Designing a nanobody against a bacterial DUF4222 protein

The nanobody covers a mostly helical face of a bacterial DUF4222 domain-containing protein. Histidines and charged side chains line this surface, with a few hydrophobic residues and a neighbouring loop at its edges. All structures and binding effects here are computed, not measured, and may be mistaken.

Target: MQKGFNSDITVRGQKYHVQTEDWGMQNPFLVSRIFCNGAVMKTIKIPHEQVLKSGSTHKEDAIRHALHRQHSTIIDTLMAGGMP

Starting nanobody: QVQLQESGGGLVMTGGSLRLSCAVSGRTFIIDTMAWFRQAPGKEREFVSGMNLFGDKTYSADSVKDRFTISRDKTKNTVYLQMNSLKPEDTAVYYCAAGDHYDVDNPYDESNFDYWGQGTQVTVSS

Modelled complex:
């Protein structure tokens, strides 16, 4: 289970909180939740296998960077006026 | 949009030292990797040294690994290249580069970097 990311952003006066977590090997997903006004507006769930190369010994590094990439992509989309 | 600005280049004697700086601005939250590349006249651009987002993994090309050190100051959004024991063959334009992804098997391939500075000239004289 790798350390996740949390961000607070304001876009056109609307506040969002974005949380991205690694649910670990027992539930192998990278899960992002977008909060607005205290409620989850959207959940993005990506399986570990989608971000891992077969046979790689660098699985922990791949998950760490995938969490960052997933989180950053969501922030970028929100700042551009979209919803991931 | 990420903007990179190198500084600290110049003329230095063989055996001397120089520290390059790369100021990073813009949407810095998307950056996953940072690296230094260099290009000597008539040669292809080559990797010098790089580091991951977390700062716990660095790599340098064999030709410089005992002499050059990459580092960063997270509070200033600045990446450095400390160059010691400089040789005439280190003469080149040095580029700071940033990528928004990390290839764990080949993290410092040039194709992984989407953002580049203008470059700073380093000249090492005999």
């Amino acid at each position: 289970m790798q350390k996740g990311f949390n961000s607070d952003i304001t876009v056109r006066g609307q506040k969002y909180h974005v949380q991205t977590e690694d649910w670990g090997m027992q539930n192998p997903f990278l899960v992002s939740r977008i909060f607005c006004n205290g409620a989850v507006m959207k959940t993005i769930k990506i399986p570990h296998e989608q971000v891992l190369k077969s046979g790689s010994t660098h699985k922990e590094d791949a998950i760490r960077h995938a969490l960052h990439r997933q989180h950053s992509t969501i922030i970028d989309t929100l700042m551009a006026g979209g919803m991931p | 949009q990420v903007q990179l600005q190198e500084s600290g280049g110049g003329l230095v004697m063989t055996g001397g030292s120089l520290r390059l700086s790369c100021a990073v601005s813009g949407r810095t939250f998307i950056i996953d990797t940072m690296a230094w590349f260099r290009q000597a006249p008539g040669k292809e651009r080559e990797f010098v040294s790089g580091m991951n987002l977390f700062g716990d993994k660095t790599y340098s090309a064999d030709s410089v690994k005992d002499r050059f050190t990459i580092s960063r100051d997270k509070t200033k959004n600045t990446v450095y290249l400390q160059m010691n024991s400089l040789k005439p063959e280190d003469t080149a334009v040095y580029y700071c580069a940033a990528g928004d992804h990390y290839d764990v098997d080949n993290p410092y391939d040039e194709s992984n970097f989407d953002y580049w500075g203008q470059g700073t000239q380093v000249t090492v004289s005999s």

Numbering is sequential along each chain, with no antibody scheme. Each mutant is built on the running best and compared with it.

1. Phe29→Glu in CDR1 is predicted to impair binding. The binder's phenylalanine rests on target Ser72 and Ile75, while its backbone hydrogen-bonds to His68 and Ser72. The mutant has no reliable docked position, perhaps because a charge suits this partly nonpolar patch poorly.

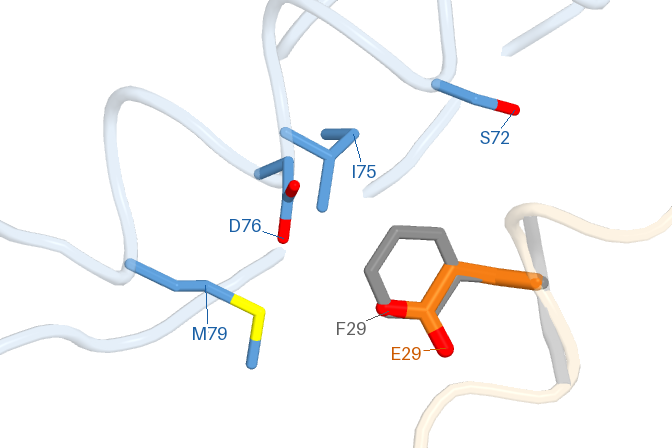
Phe29→Glu, overlaid on the earlier pose near target Ser72, Ile75, Asp76 and Met79, with the old side chain gray, the new one orange and target residues blue. Dashes in these pictures mark polar contacts in a single prediction; the discussion ignores those that don't recur across predictions.

2. With Asp56→Asn/Tyr102→Ala, computed binding goes down. In CDR2, Asp56 forms a salt bridge with target Arg64, and in CDR3, Tyr102 lies against target His65. The mutant lacks both the charge and the ring and cannot be placed with confidence. Either loss could be responsible.

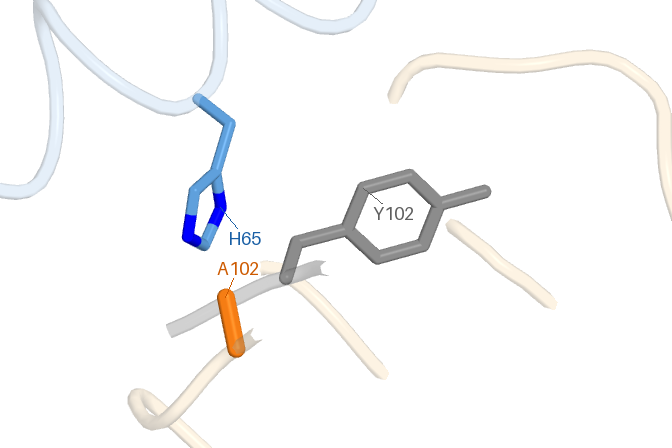
Tyr102→Ala beside target His65.

3. Ile30→Lys/Lys57→Asn is predicted to impair binding. Ile30 in CDR1 only grazes target His68 and Ser72, whereas Lys57 in CDR2 leans on target Asp61 and pairs with its charge. Asparagine cannot form that salt bridge, but the mutant's pose is uncertain and the two effects cannot be separated.

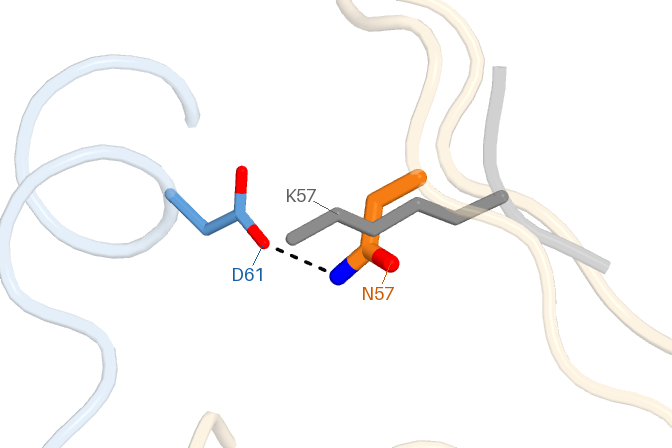
Lys57→Asn beside target Asp61.

4. Computed binding goes down with Lys57→Tyr, and no dependable pose emerges. A neutral ring is probably a poor substitute for a flexible, positive side chain next to target Asp61. The starting design remains the running best.

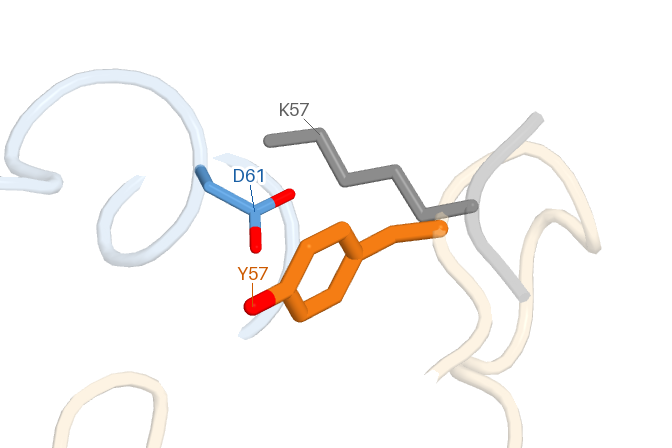
Lys57→Tyr beside target Asp61.

5. Tyr59→Arg/His101→Tyr is predicted to improve binding. Binder position 59 in CDR2 has no lasting target contact in either form. In CDR3, His101 only brushes target Arg69, while tyrosine settles against it, as aromatic rings often do with arginine. Binder Asp32 also gains a salt bridge to Arg69 and binder Asn52 meets target His65, although the Lys57 bridge to target Asp61 is lost. Neither mutation can be credited alone, and both are carried forward.

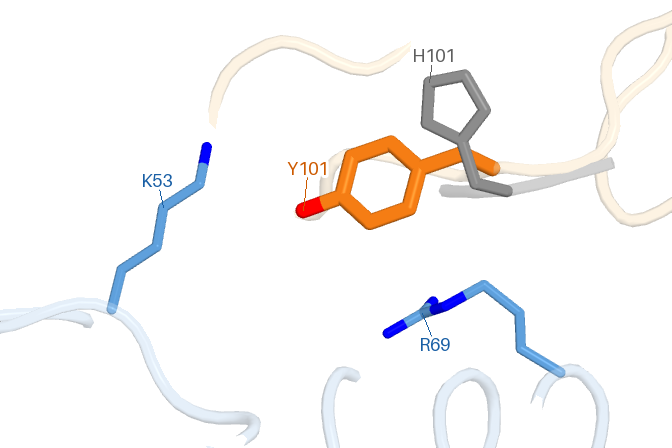
His101→Tyr near target Lys53 and Arg69.

6. For Asp32→Ser in CDR1, computed binding goes down. The aspartate lies against target His65 and His68, hydrogen-bonds to both and pairs with Arg69. Serine keeps only the His68 hydrogen bond, probably being too short and lacking the charge for the rest. A new backbone hydrogen bond from binder Asp100 to Arg69 does not appear to compensate.

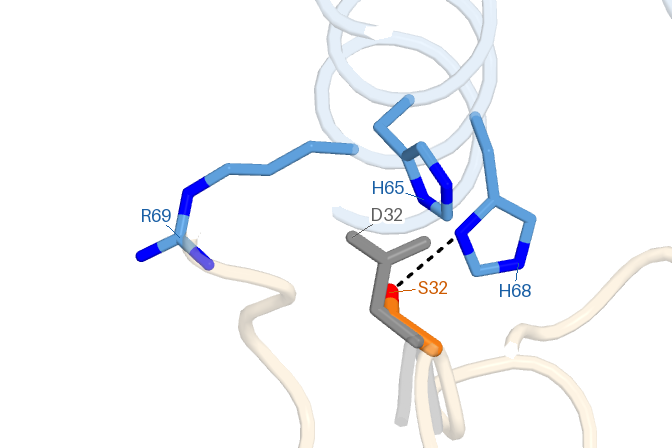
Asp32→Ser among target His65, His68 and Arg69.

7. Computed binding goes up with Phe29→Leu. In the running best, the ring spreads over target Ser72, Ile75, Asp76 and Met79. Leucine packs only against Ile75, but its backbone now hydrogen-bonds to Ser72 as well as His68, and binder Asp32 shifts its packing from target His68 to Arg69. A smaller hydrophobic group may let CDR1 sit better on the helix. Leu29 joins the running best.

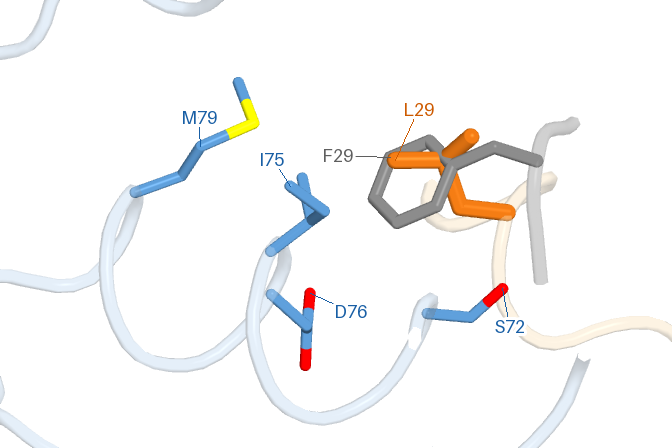
Phe29→Leu facing target Ser72, Ile75, Asp76 and Met79.

8. Leu29→Ile/Tyr102→Phe is predicted to impair binding greatly. Isoleucine touches target Ser72 and Ile75 but loses the backbone hydrogen bond to Ser72, while phenylalanine still lies against target His65. Binder Asp32 stops packing against target Arg69, and binder Asp105 loses its hydrogen bond to target Ser56. Branching near the backbone, the missing hydroxyl or both may be the cause.

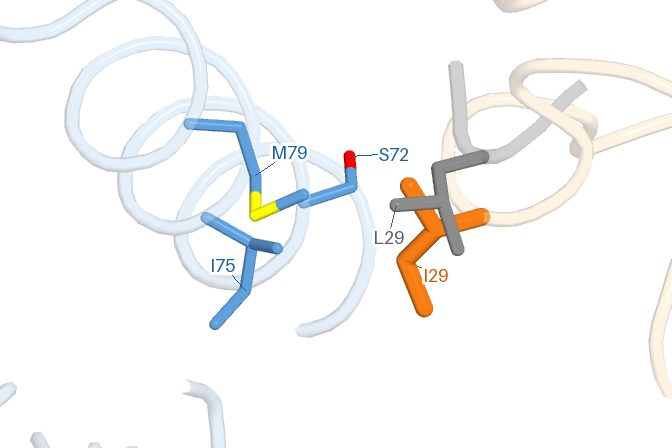
Leu29→Ile near target Ser72, Ile75 and Met79.

9. With Phe54→Tyr in CDR2, computed binding goes down sharply. The phenylalanine nestles among target Phe5, Arg64 and His65, and the mutant has no convincing pose. Tyrosine adds only a hydroxyl, so the site may lack room or a hydrogen-bond partner for it.

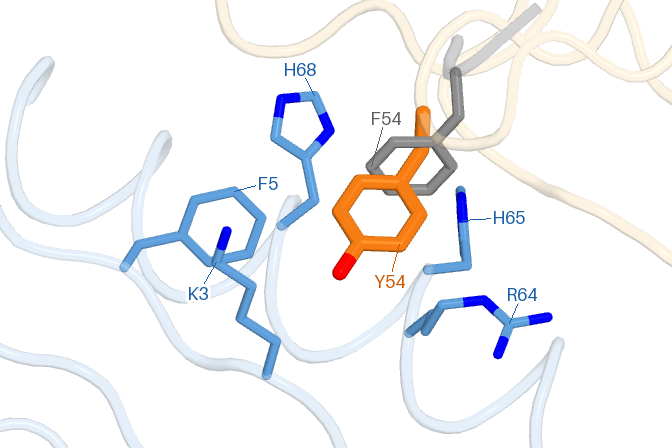
Phe54→Tyr near target Lys3, Phe5, Arg64, His65 and His68.

10. Asp32→Gln is predicted to impair binding severely, and the docking becomes uncertain. Glutamine can hydrogen-bond, but it is longer than aspartate and neutral. Taken with the serine result, this suggests that target His65, His68 and Arg69 call for a short acidic partner.

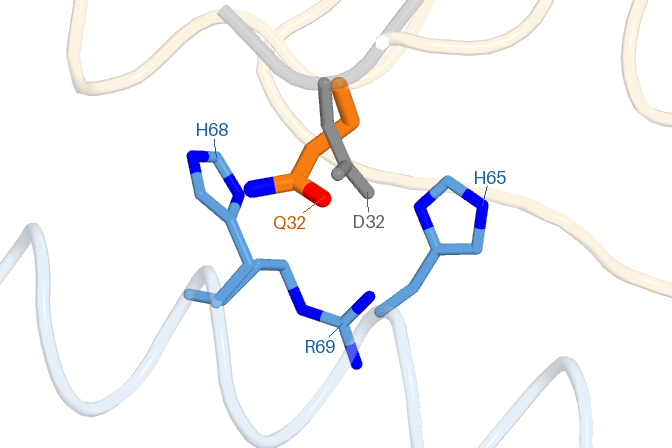
Asp32→Gln, overlaid on the earlier pose by target His65, His68 and Arg69.

11. Leu53→Val in CDR2 makes computed binding go up substantially. Both side chains rest on target His68. With valine, binder Phe54 also reaches His68, and binder Lys57 regains its salt bridge to target Asp61. The shorter side chain plausibly lets the whole loop settle closer. Val53 is carried forward.

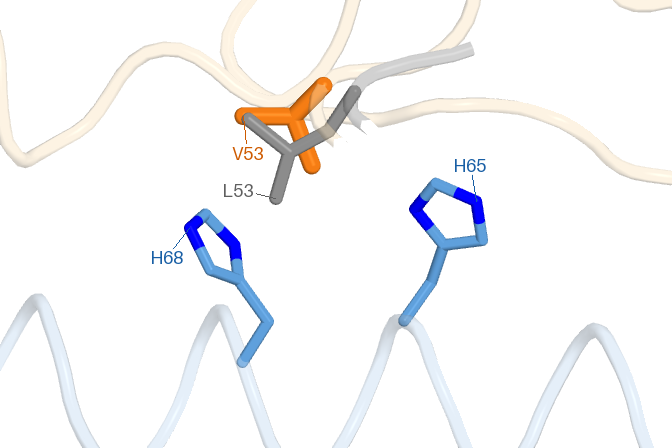
Leu53→Val beside target His65 and His68.

12. Computed binding goes down steeply with Tyr102→Gln. Glutamine stays against target His65 and even adds a hydrogen bond to it. However, binder Asn52 loses touch with His65, and binder Phe54 with target Phe5. The tyrosine ring may help support the neighbouring CDR2 contacts.

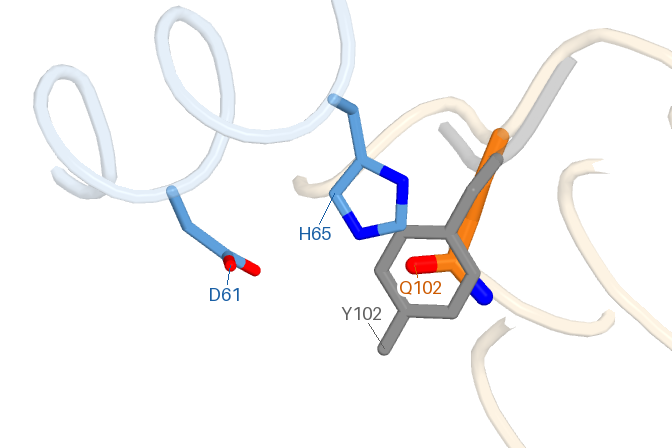
Tyr102→Gln near target Asp61 and His65.

13. Tyr102→Trp is predicted to impair binding by a wide margin. Tryptophan keeps the contact with target His65 and extends to Asp61, hydrogen-bonding to it. Meanwhile, binder Asp32 loses its hydrogen bond to target His68 and its packing against Arg69. The larger ring may disturb the surrounding fit, so being aromatic seems insufficient here.

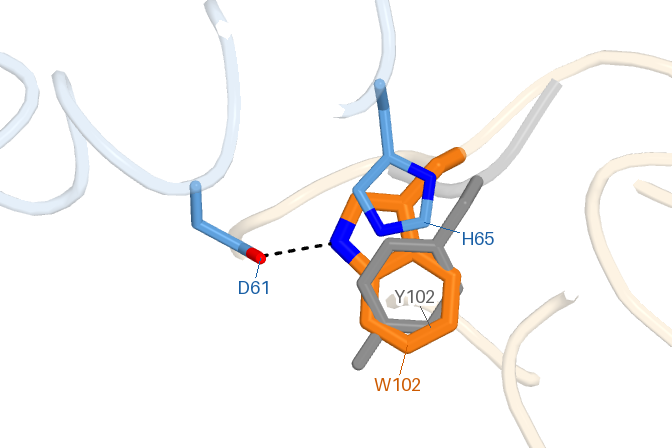
Tyr102→Trp near target Asp61 and His65.

14. Ile31→Val in CDR1 leaves computed binding essentially unchanged. Either side chain makes only glancing contact with target His68, so removing one carbon probably matters little. The running best keeps isoleucine.

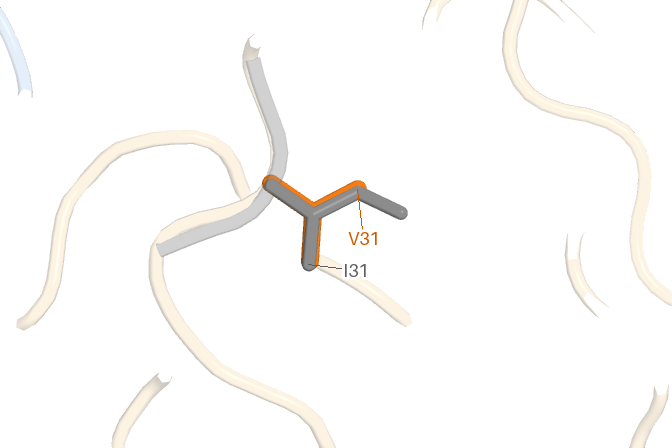
Ile31→Val, with no target residue close enough to draw.

15. Under Val53→Arg, computed binding goes down markedly. Arginine keeps the packing against target His68 and adds a hydrogen bond to it, as does the backbone of binder Leu29. Yet the contacts that came with valine, Phe54 to His68 and Lys57 to Asp61, disappear, along with the packing of binder Asp32 against target Arg69. Valine ranks above both leucine and arginine, which suggests that this position favors a compact side chain.

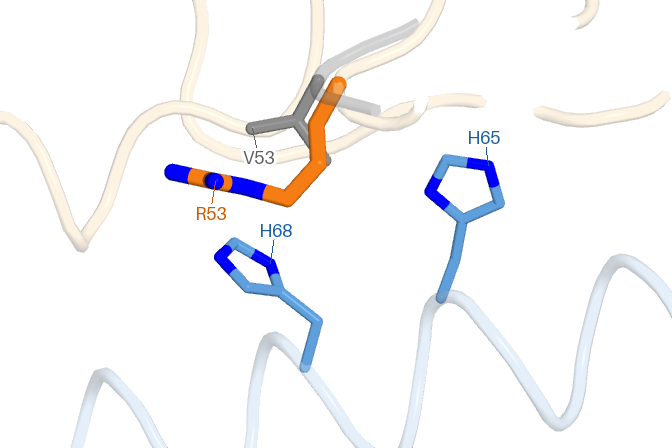
Val53→Arg beside target His65 and His68.

16. Asp100→Trp in CDR3 has almost no effect on computed binding. Aspartate scarcely reaches target Arg69, whereas tryptophan lies against it. The contacts do not explain why this brings no gain, and the mutation is not kept.

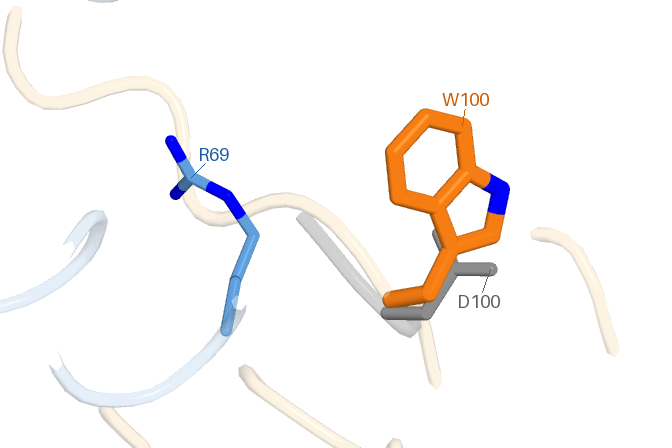
Asp100→Trp beside target Arg69.

17. Phe54→Tyr/Tyr102→Thr is predicted to impair binding heavily. The binder's Phe54 now contacts target Phe5, Arg64, His65 and His68, and its Tyr102 flanks His65. The mutant yields no trustworthy pose. Tyr54 alone had a similar effect on an earlier design, so the part played by threonine is unknown.

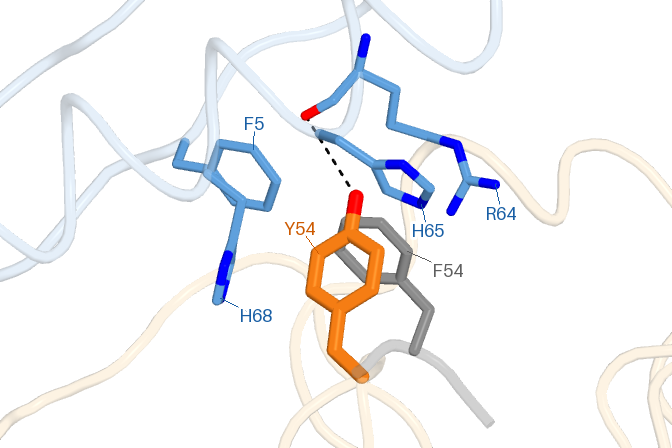
Phe54→Tyr among target Phe5, Arg64, His65 and His68.

The best design overall is mutant 11, which carries Phe29→Leu/Leu53→Val/Tyr59→Arg/His101→Tyr. Its interface is modelled with confidence, and its predicted binding is far better than that of the start.

Final nanobody: QVQLQESGGGLVMTGGSLRLSCAVSGRTLIIDTMAWFRQAPGKEREFVSGMNVFGDKTRSADSVKDRFTISRDKTKNTVYLQMNSLKPEDTAVYYCAAGDYYDVDNPYDESNFDYWGQGTQVTVSS

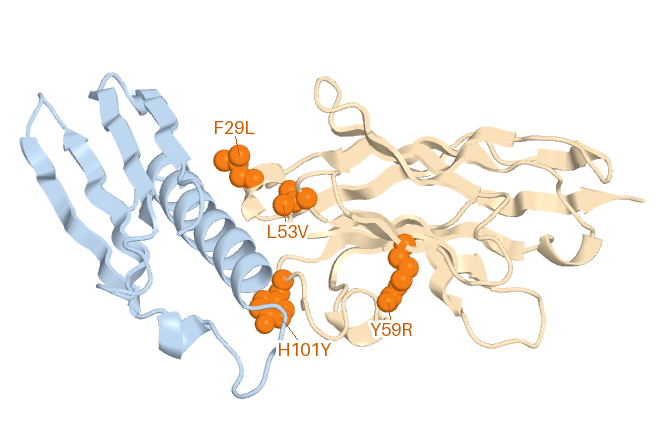
The final complex, with the target pale blue, the binder pale orange and the side chains that differ from the start as orange spheres.

The predictions favor a close fit around target His65, His68 and Arg69. On the binder, that means a short acidic Asp32, a compact Val53, a hydroxyl-free ring at Phe54 and tyrosine at position 102. Leu29 suits target Ile75 while its backbone bonds to Ser72. Tyr101 lies against target Arg69, although its benefit is seen only together with Arg59.

Around this core, the models favor complementary charges, including binder Lys57 opposite target Asp61. Binder Asp56 pairs with target Arg64, Arg27 with target Asp76, and Asp103 and Asp105 with target Lys53, while binder Val104 covers target His58, Asp61 and Ala62. None of these last five binder residues is tested alone.

The predictions argue against a negative charge at binder position 29, neutral replacements at 32 or 57, a long side chain at 53, a hydroxyl at 54, and glutamine or tryptophan at 102. Positions 31 and 100 tolerate the changes tried. On this surface, a new hydrogen bond does not improve computed binding when neighbouring contacts are lost along with it.